# Shaping a nanobody interface against an EexN family lipoprotein

The target was an EexN family lipoprotein from Enterobacterales: MKKTIIISLAVFCGLLAGCDDKIHDVSYYKEHHEEAQKVSDKCKAGEITNDNCKNANEALYDLKRKEIMSQMLGRSNK

The binder was a nanobody with this starting sequence: QLQLVETGGGLVKPGGSLRLSCVVSGFISPDDDLAWVRQAPGKELEWVSSIEGIDGHIYYEDSVKGRFTISTDNAKNTLYLQMSSLKPEDTAVYYCARFLFLTPHPDSVHWGQGTQVTVSS

Backbone model:
Amino acid sequence: MKKTIIISLAVFCGLLAGCDDKIHDVSYYKEHHEEAQKVSDKCKAGEITNDNCKNANEALYDLKRKEIMSQMLGRSNK
Amino acid sequence: QLQLVETGGGLVKPGGSLRLSCVVSGFISPDDDLAWVRQAPGKELEWVSSIEGIDGHIYYEDSVKGRFTISTDNAKNTLYLQMSSLKPEDTAVYYCARFLFLTPHPDSVHWGQGTQVTVSS
């Protein structure tokens, strides 16, 4: 069977006018992990270059550090 | 398999310096994260510093910023922690830890046996 791929323009951000212009702080991204990851990915791709990059990445690194500490505490014997 | 060996600890006077080394045997992906974690006598584990493998981003715990420097030598599979202006509060066993950058799983973190750092008059 032949699979037809239709590429269409879709709204990737529900409120384009505000998404990339608003600078969210680290506390915001700690509460919005999926958005922090999407922002971080766009920053790595060069699509975002504002302070959201620093703030989203800091929140993601903080979450990773907490997970790491939890694993080390949960495995007290090596 | 993967092993991490910490060296370079010892007894040093306040204000002194030490350089910790962590040699990682086995395979290391460039995307893996590396960290220093410490445990003082009678206290919980404390994160000290890390290097995020993909982008090379470096973190320091606030209490060590400006005094400690984390670095790597990929040719030698070695992680370093340069410690300066040491204080008695820095007395601890220092562990080198490796974090797989993959999806978190129970076995995603590995660490060595640690090296003792003692800061005392």

The site considered here was a helical stretch of the target from Asn57 to Leu73, which mixed charged, polar and hydrophobic side chains. Residues were numbered sequentially along each chain, without an antibody numbering scheme. All structures and effects on binding were computed, and none was tested by experiment. Each variant was compared with the parent sequence, the best design at that point.

## Variant 1

Glu52Asp shortened an acid in the binder's CDR2 loop, while Phe99Pro and Pro104Met altered CDR3. The starting design had no reliable placement on the target, so its contacts were unknown. Predicted affinity decreased. The variant could not be placed either, leaving no contacts to explain the loss.

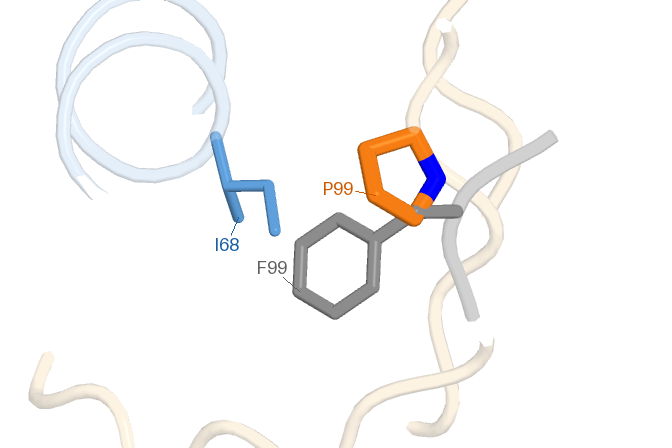
Phe99Pro is shown near target Ile68, with the old side chain gray, the new one orange and target residues blue. Here and below, any dashes link polar atoms that lie close in one sampled model; the text goes by what most predictions agree on, which may be fewer bonds.

## Variant 2

Phe101Trp, Pro104His and Val109Tyr put larger, aromatic side chains at CDR3 positions with no known partners. The set was predicted to be harmless but brought no gain and was dropped. The binding mode remained uncertain.

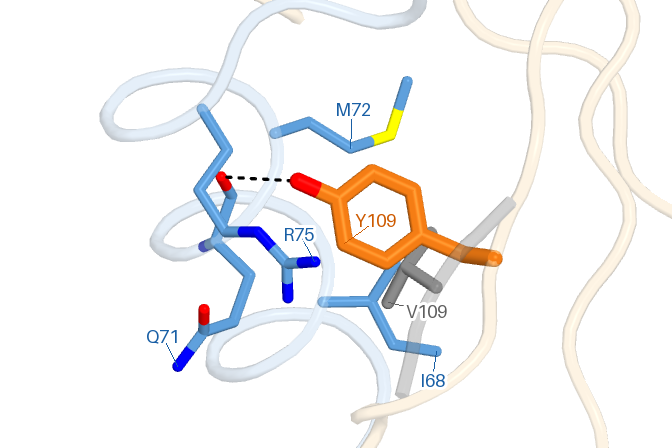
Val109Tyr is shown with target Ile68, Gln71, Met72 and Arg75.

## Variant 3

His105Gly and Asp107His removed a ring and a negative charge from the starting CDR3. Predicted affinity stayed about the same, and the parent sequence was retained. Again, no dependable contacts emerged.

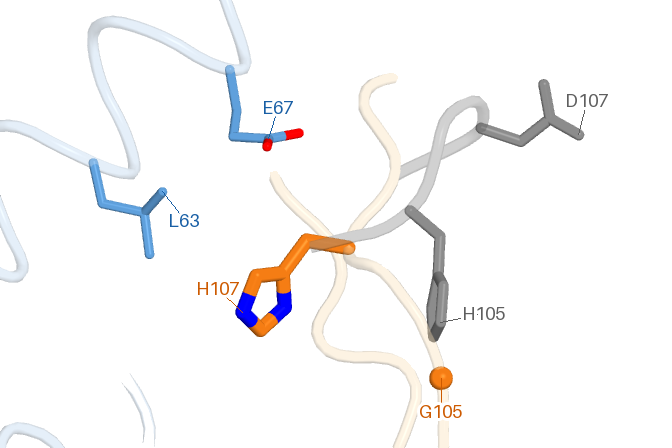
Asp107His and His105Gly appear in an overlay with target Leu63 and Glu67.

## Variant 4

Glu52Gln, Phe99Pro and Val109Ile also replaced residues whose partners were unknown. The combination was predicted to be harmful, and placement stayed unresolved. Both variants containing Pro99 lost ground, perhaps because proline restricted the loop's backbone, although neither isolated that mutation.

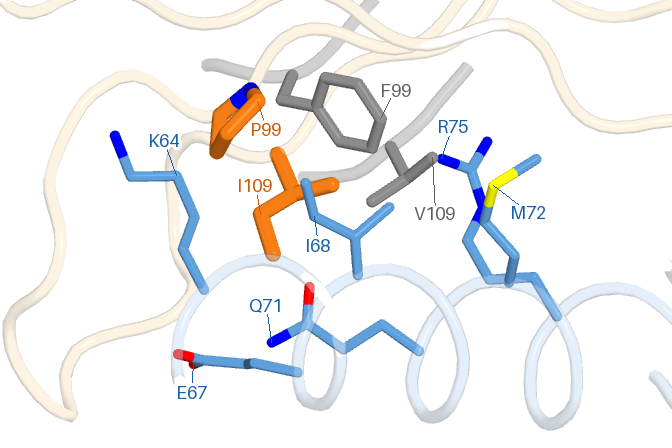
Val109Ile and Phe99Pro are shown with target Lys64, Ile68, Gln71 and Met72.

## Variant 5

His57Asn in CDR2 was paired with Asp107His in CDR3, neither position having established contacts. Predicted affinity increased, and this variant became the parent sequence.

The binder now adopted a credible orientation. His107 formed a backbone hydrogen bond with target Gln71, and binder Asn57 grazed target Asn57. Asp107His had brought no gain alongside His105Gly, suggesting that His57Asn mattered, alone or in combination.

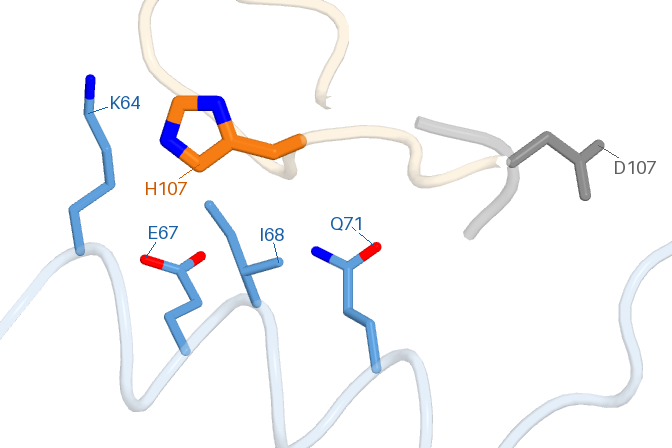
Asp107His appears in an overlay with target Lys64, Glu67, Ile68 and Gln71.

## Variant 6

Asp55Gly and Tyr59Gly removed two CDR2 side chains. Asp55 had formed a salt bridge with target Lys44, and Tyr59 had rested against target Glu58 and Tyr61. Predicted affinity decreased, and the orientation became uncertain. Glycine could supply neither charge nor packing surface, and may also have loosened the loop.

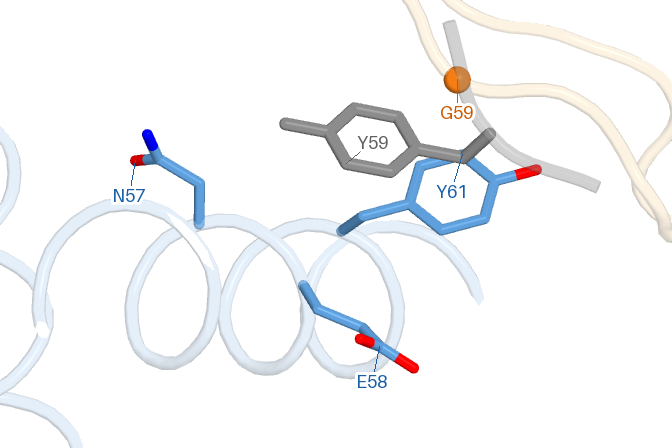
Tyr59Gly is shown with target Asn57, Glu58 and Tyr61.

## Variant 7

Gly53Leu, His105Gly and Pro106Arg came next. Of the old residues, only Pro106 had consistently reached the target, brushing Gln71. The mutations were predicted to be helpful together and were carried forward.

Gly105 and Arg106 lightly touched target Glu67, Leu53 found no lasting partner, and binder Trp111 lost a backbone hydrogen bond to target Asn77. These contacts did not readily explain the gain. A freer loop or a positive charge near Glu67 may have contributed.

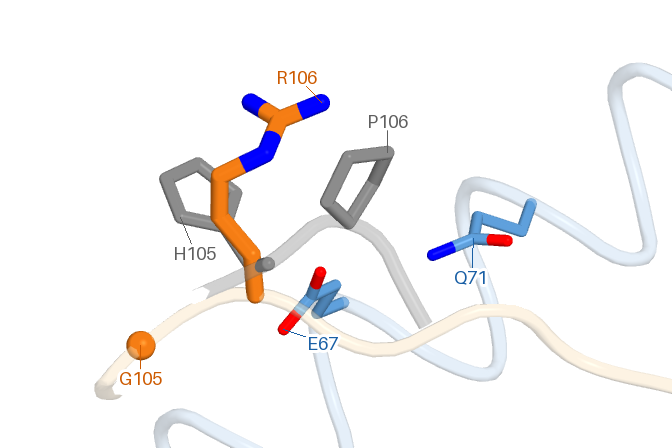
Pro106Arg and His105Gly are shown with target Glu67 and Gln71.

## Variant 8

Ser50Asp, Phe99Trp and Arg106Tyr were combined. Ser50 had packed against target Tyr61 and hydrogen-bonded to it, Phe99 had lain against target Lys64 and Ile68, and Arg106 had grazed target Glu67. Predicted affinity decreased.

Trp99 added contact with target Glu67, but Asp50 scarcely met target Tyr61 and Tyr106 had no steady partner. The lost hydrogen bond may have outweighed the added packing.

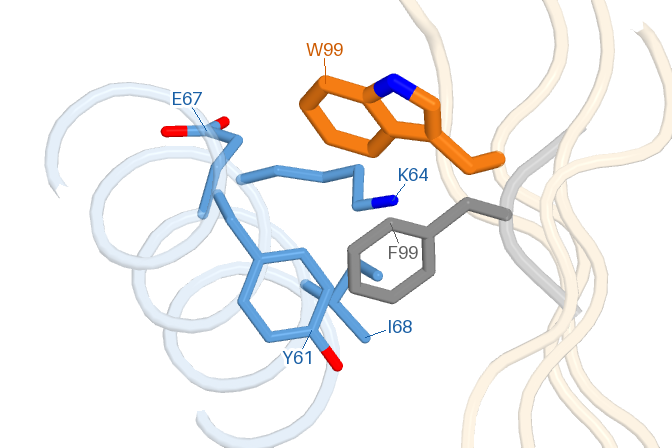
Phe99Trp is shown with target Tyr61, Lys64, Glu67 and Ile68.

## Variant 9

Ser50Leu removed the hydroxyl beside target Tyr61, and Asp55Glu lengthened an acid that now only brushed target Lys44. Predicted affinity decreased sharply, and no reliable complex remained. Branched leucine may have fitted poorly against Tyr61, although its effect was not isolated.

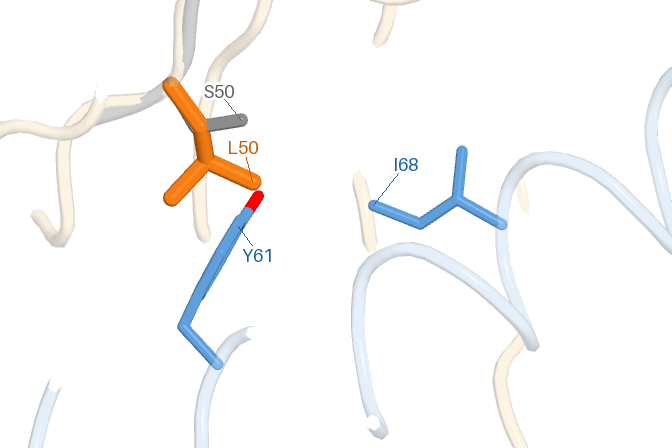
Ser50Leu appears in an overlay with target Tyr61 and Ile68.

## Variant 10

Ser50Glu changed the same partner of target Tyr61, this time with Val109Trp. Val109 had packed against target Gln71 and Met72 and made a backbone hydrogen bond to target Arg75. The pair was predicted to be very harmful, and the binder lost its defined placement. Burying a charge at position 50 or crowding position 109 could have been responsible.

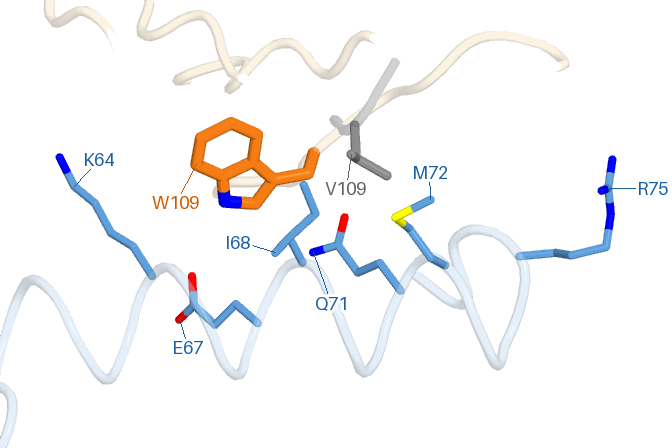
Val109Trp is shown with target Ile68, Gln71, Met72 and Arg75.

## Variant 11

Ser50Trp enlarged the residue facing target Tyr61, while His107Lys replaced a residue that touched target Lys64 and bonded through the backbone to target Gln71. A large decrease in predicted affinity followed. No new contacts could be trusted, but a rigid indole near Tyr61 and repulsion between lysines were both plausible causes.

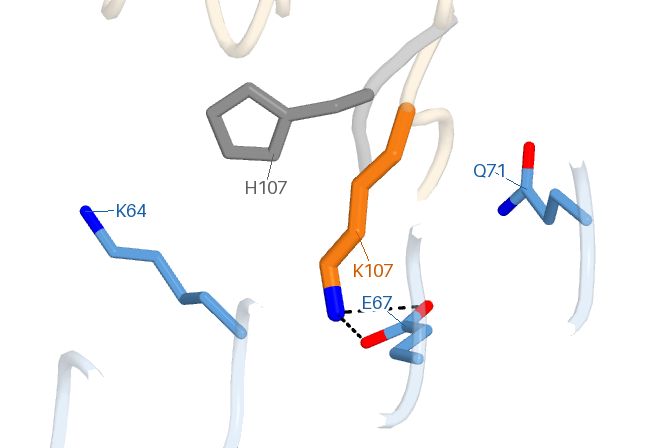
His107Lys is shown with target Lys64, Glu67 and Gln71.

## Variant 12

Glu52Ser and Tyr59Thr shortened two side chains that lay against target Tyr61. Glu52 had also formed a salt bridge with target Lys64, and Tyr59 had covered target Asn57 and Glu58. Predicted affinity decreased.

Neither replacement kept steady contact. The binder shifted, gaining framework packing against target Ile68, Met69 and Met72 but losing the hydrogen bonds from Ser50 and His107. The added hydrophobic contact apparently could not compensate.

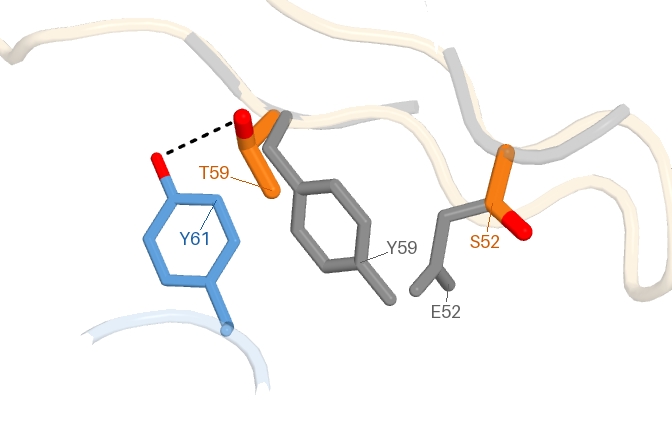
Tyr59Thr and Glu52Ser appear in an overlay with target Tyr61.

## Variant 13

Ser50Arg introduced a long, positive side chain where serine had met target Tyr61, and Val109Thr added polarity where valine had met target Gln71 and Met72. Predicted affinity decreased greatly, with no clear binding mode. Either new group may have been costly to remove from water.

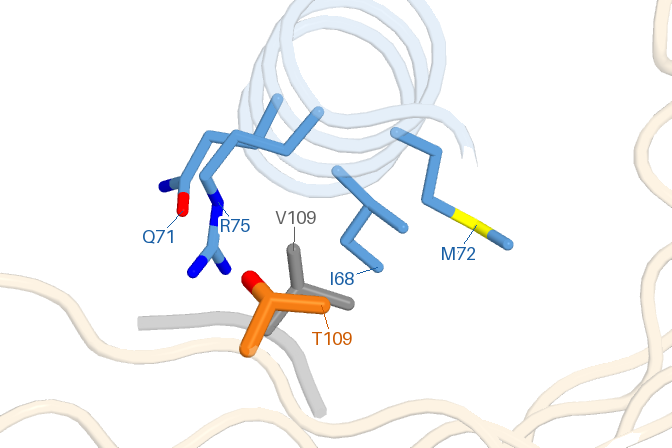
Val109Thr appears in an overlay with target Ile68, Gln71, Met72 and Arg75.

## Variant 14

Asp33Tyr in CDR1 replaced a salt-bridge partner of target Lys64, and Ser50Tyr replaced a hydrogen-bond partner of target Tyr61. Together they were predicted to be strongly harmful, leaving the complex poorly defined. Lost charge pairing and crowding by the rings were possible reasons.

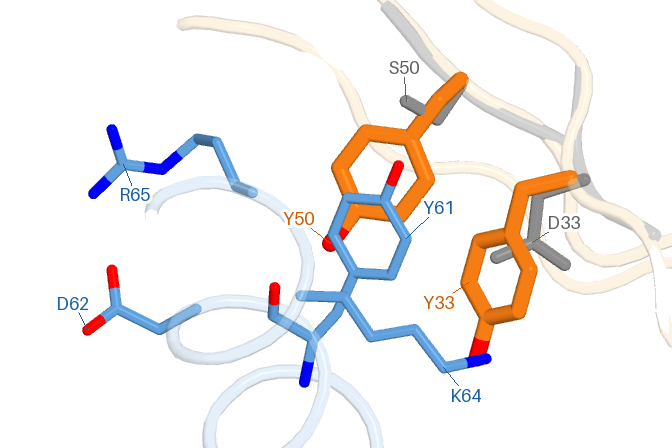
Asp33Tyr and Ser50Tyr appear in an overlay with target Tyr61, Asp62, Lys64 and Arg65.

## Variant 15

Asp33Ser, Tyr59Met and Arg106Gly changed residues that had, respectively, paired with target Lys64, covered target Asn57, Glu58 and Tyr61, and skimmed target Glu67. Predicted affinity decreased steeply, and the binder could no longer be placed reliably. Giving up a salt bridge and an aromatic surface together probably removed too much support.

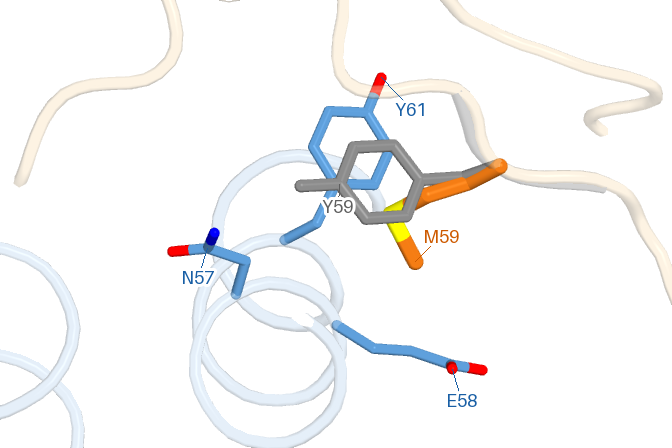
Tyr59Met appears in an overlay with target Asn57, Glu58 and Tyr61.

## Variant 16

Ser50Met, Ala97Ile and Arg106Tyr were made together. Ser50 had bonded to target Tyr61, while Ala97 and Arg106 had lightly touched target Met72 and Glu67, respectively. Predicted affinity was essentially unchanged, so the parent sequence stayed.

Met50 packed against target Tyr61 and Lys64, Ile97 met target Ile68 and Met72, and Tyr106 had no lasting contact. Binder Trp47 gained a hydrogen bond to target Tyr61, while His107 lost its bond to target Gln71. Size alone therefore did not govern position 50. Flexible methionine may have adapted to the space, or the new contacts may have offset its cost.

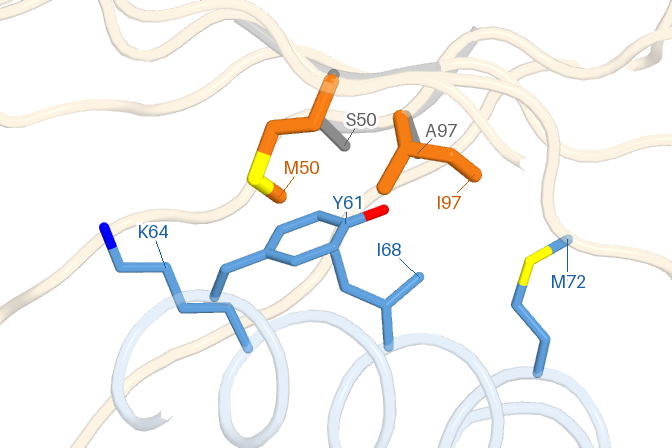
Ser50Met and Ala97Ile appear in an overlay with target Tyr61, Lys64, Ile68 and Met72.

## Variant 17

Ile58Thr and Leu100Arg replaced hydrophobic residues with no steady target contact, while Val109Ile extended the side chain lying against target Gln71 and Met72. Predicted affinity increased greatly, and all three mutations entered the parent sequence.

Ile109 kept that packing and reached target Ile68, although the backbone bond to target Arg75 disappeared. Binder Asp33 gained packing and a hydrogen bond with target Tyr61, and binder Leu45 exchanged target Leu73 for Met69. Isoleucine plausibly filled the hydrophobic surface better, but it had not rescued variant 4. Thr58 and Arg100, though still without partners, may have helped indirectly.

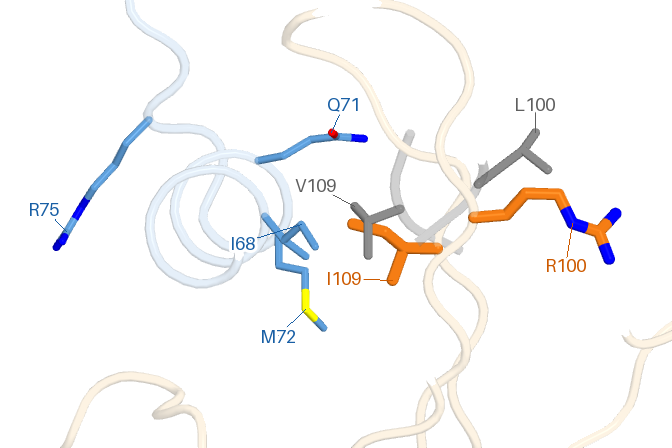
Val109Ile and Leu100Arg are shown with target Ile68, Gln71, Met72 and Arg75.

## Variant 18

Phe99Ile and His107Ala removed rings that lay against target Ile68, and Ser108Asp charged a position with no regular partner. The set was predicted to be harmful.

Ile99 still touched target Ile68, whereas Ala107 kept only the backbone bond to target Gln71. Binder Phe101 gained contacts, but Asp33 and Val37 lost packing against target Tyr61 and Met69, respectively. The smaller side chains may have made a looser fit.

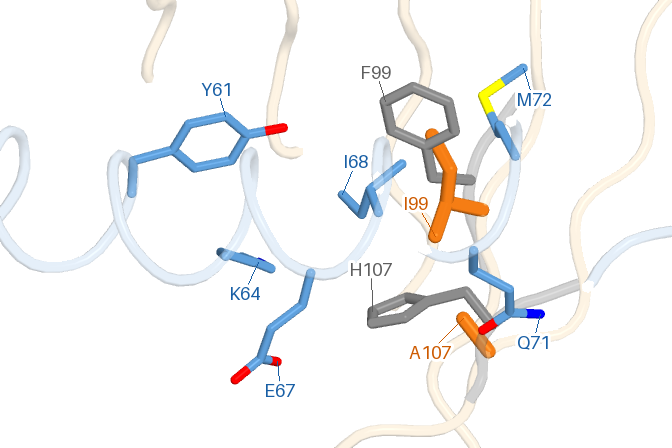
His107Ala and Phe99Ile are shown with target Lys64, Glu67, Ile68 and Gln71.

## The resulting design and the target's preferences

Variant 17 was the best design, with predicted affinity far above the start. It carried Gly53Leu, His57Asn, Ile58Thr, Leu100Arg, His105Gly, Pro106Arg, Asp107His and Val109Ile.

Its sequence was: QLQLVETGGGLVKPGGSLRLSCVVSGFISPDDDLAWVRQAPGKELEWVSSIELIDGNTYYEDSVKGRFTISTDNAKNTLYLQMSSLKPEDTAVYYCARFRFLTPGRHSIHWGQGTQVTVSS

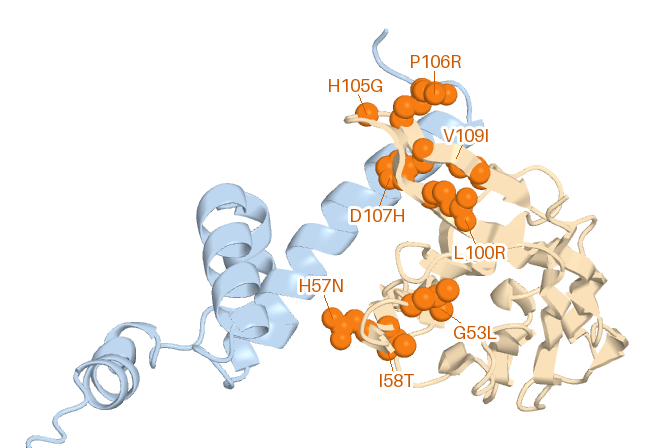
The whole complex is shown with the target pale blue, the binder pale orange and side chains that differ from the start as orange spheres.

The predictions favored surrounding target Tyr61 and Lys64 with complementary groups. Binder acids at 33 and 52 paired with the lysine, a small hydroxyl side chain at 50 bonded to the tyrosine, and an aromatic ring at 59 covered target Asn57, Glu58 and Tyr61. Binder Lys65 paired with target Glu58, although binder Asp62 placed a like charge nearby.

Along target Ile68, Met69 and Met72, they favored hydrophobic cover from framework Val37, Leu45, Trp47 and Trp111, together with Phe99 and a medium-sized aliphatic residue at 109. Binder Gly105 and His107 added backbone hydrogen bonds to target Glu67 and Gln71.

The predictions argued against removing the acids at 33 and 52 or the ring at 59, and against proline at 99 or tryptophan or threonine at 109. At position 50, leucine and charged or aromatic residues all accompanied losses, and methionine was the only replacement tolerated. Because every variant combined mutations, these preferences for individual positions remained inferences.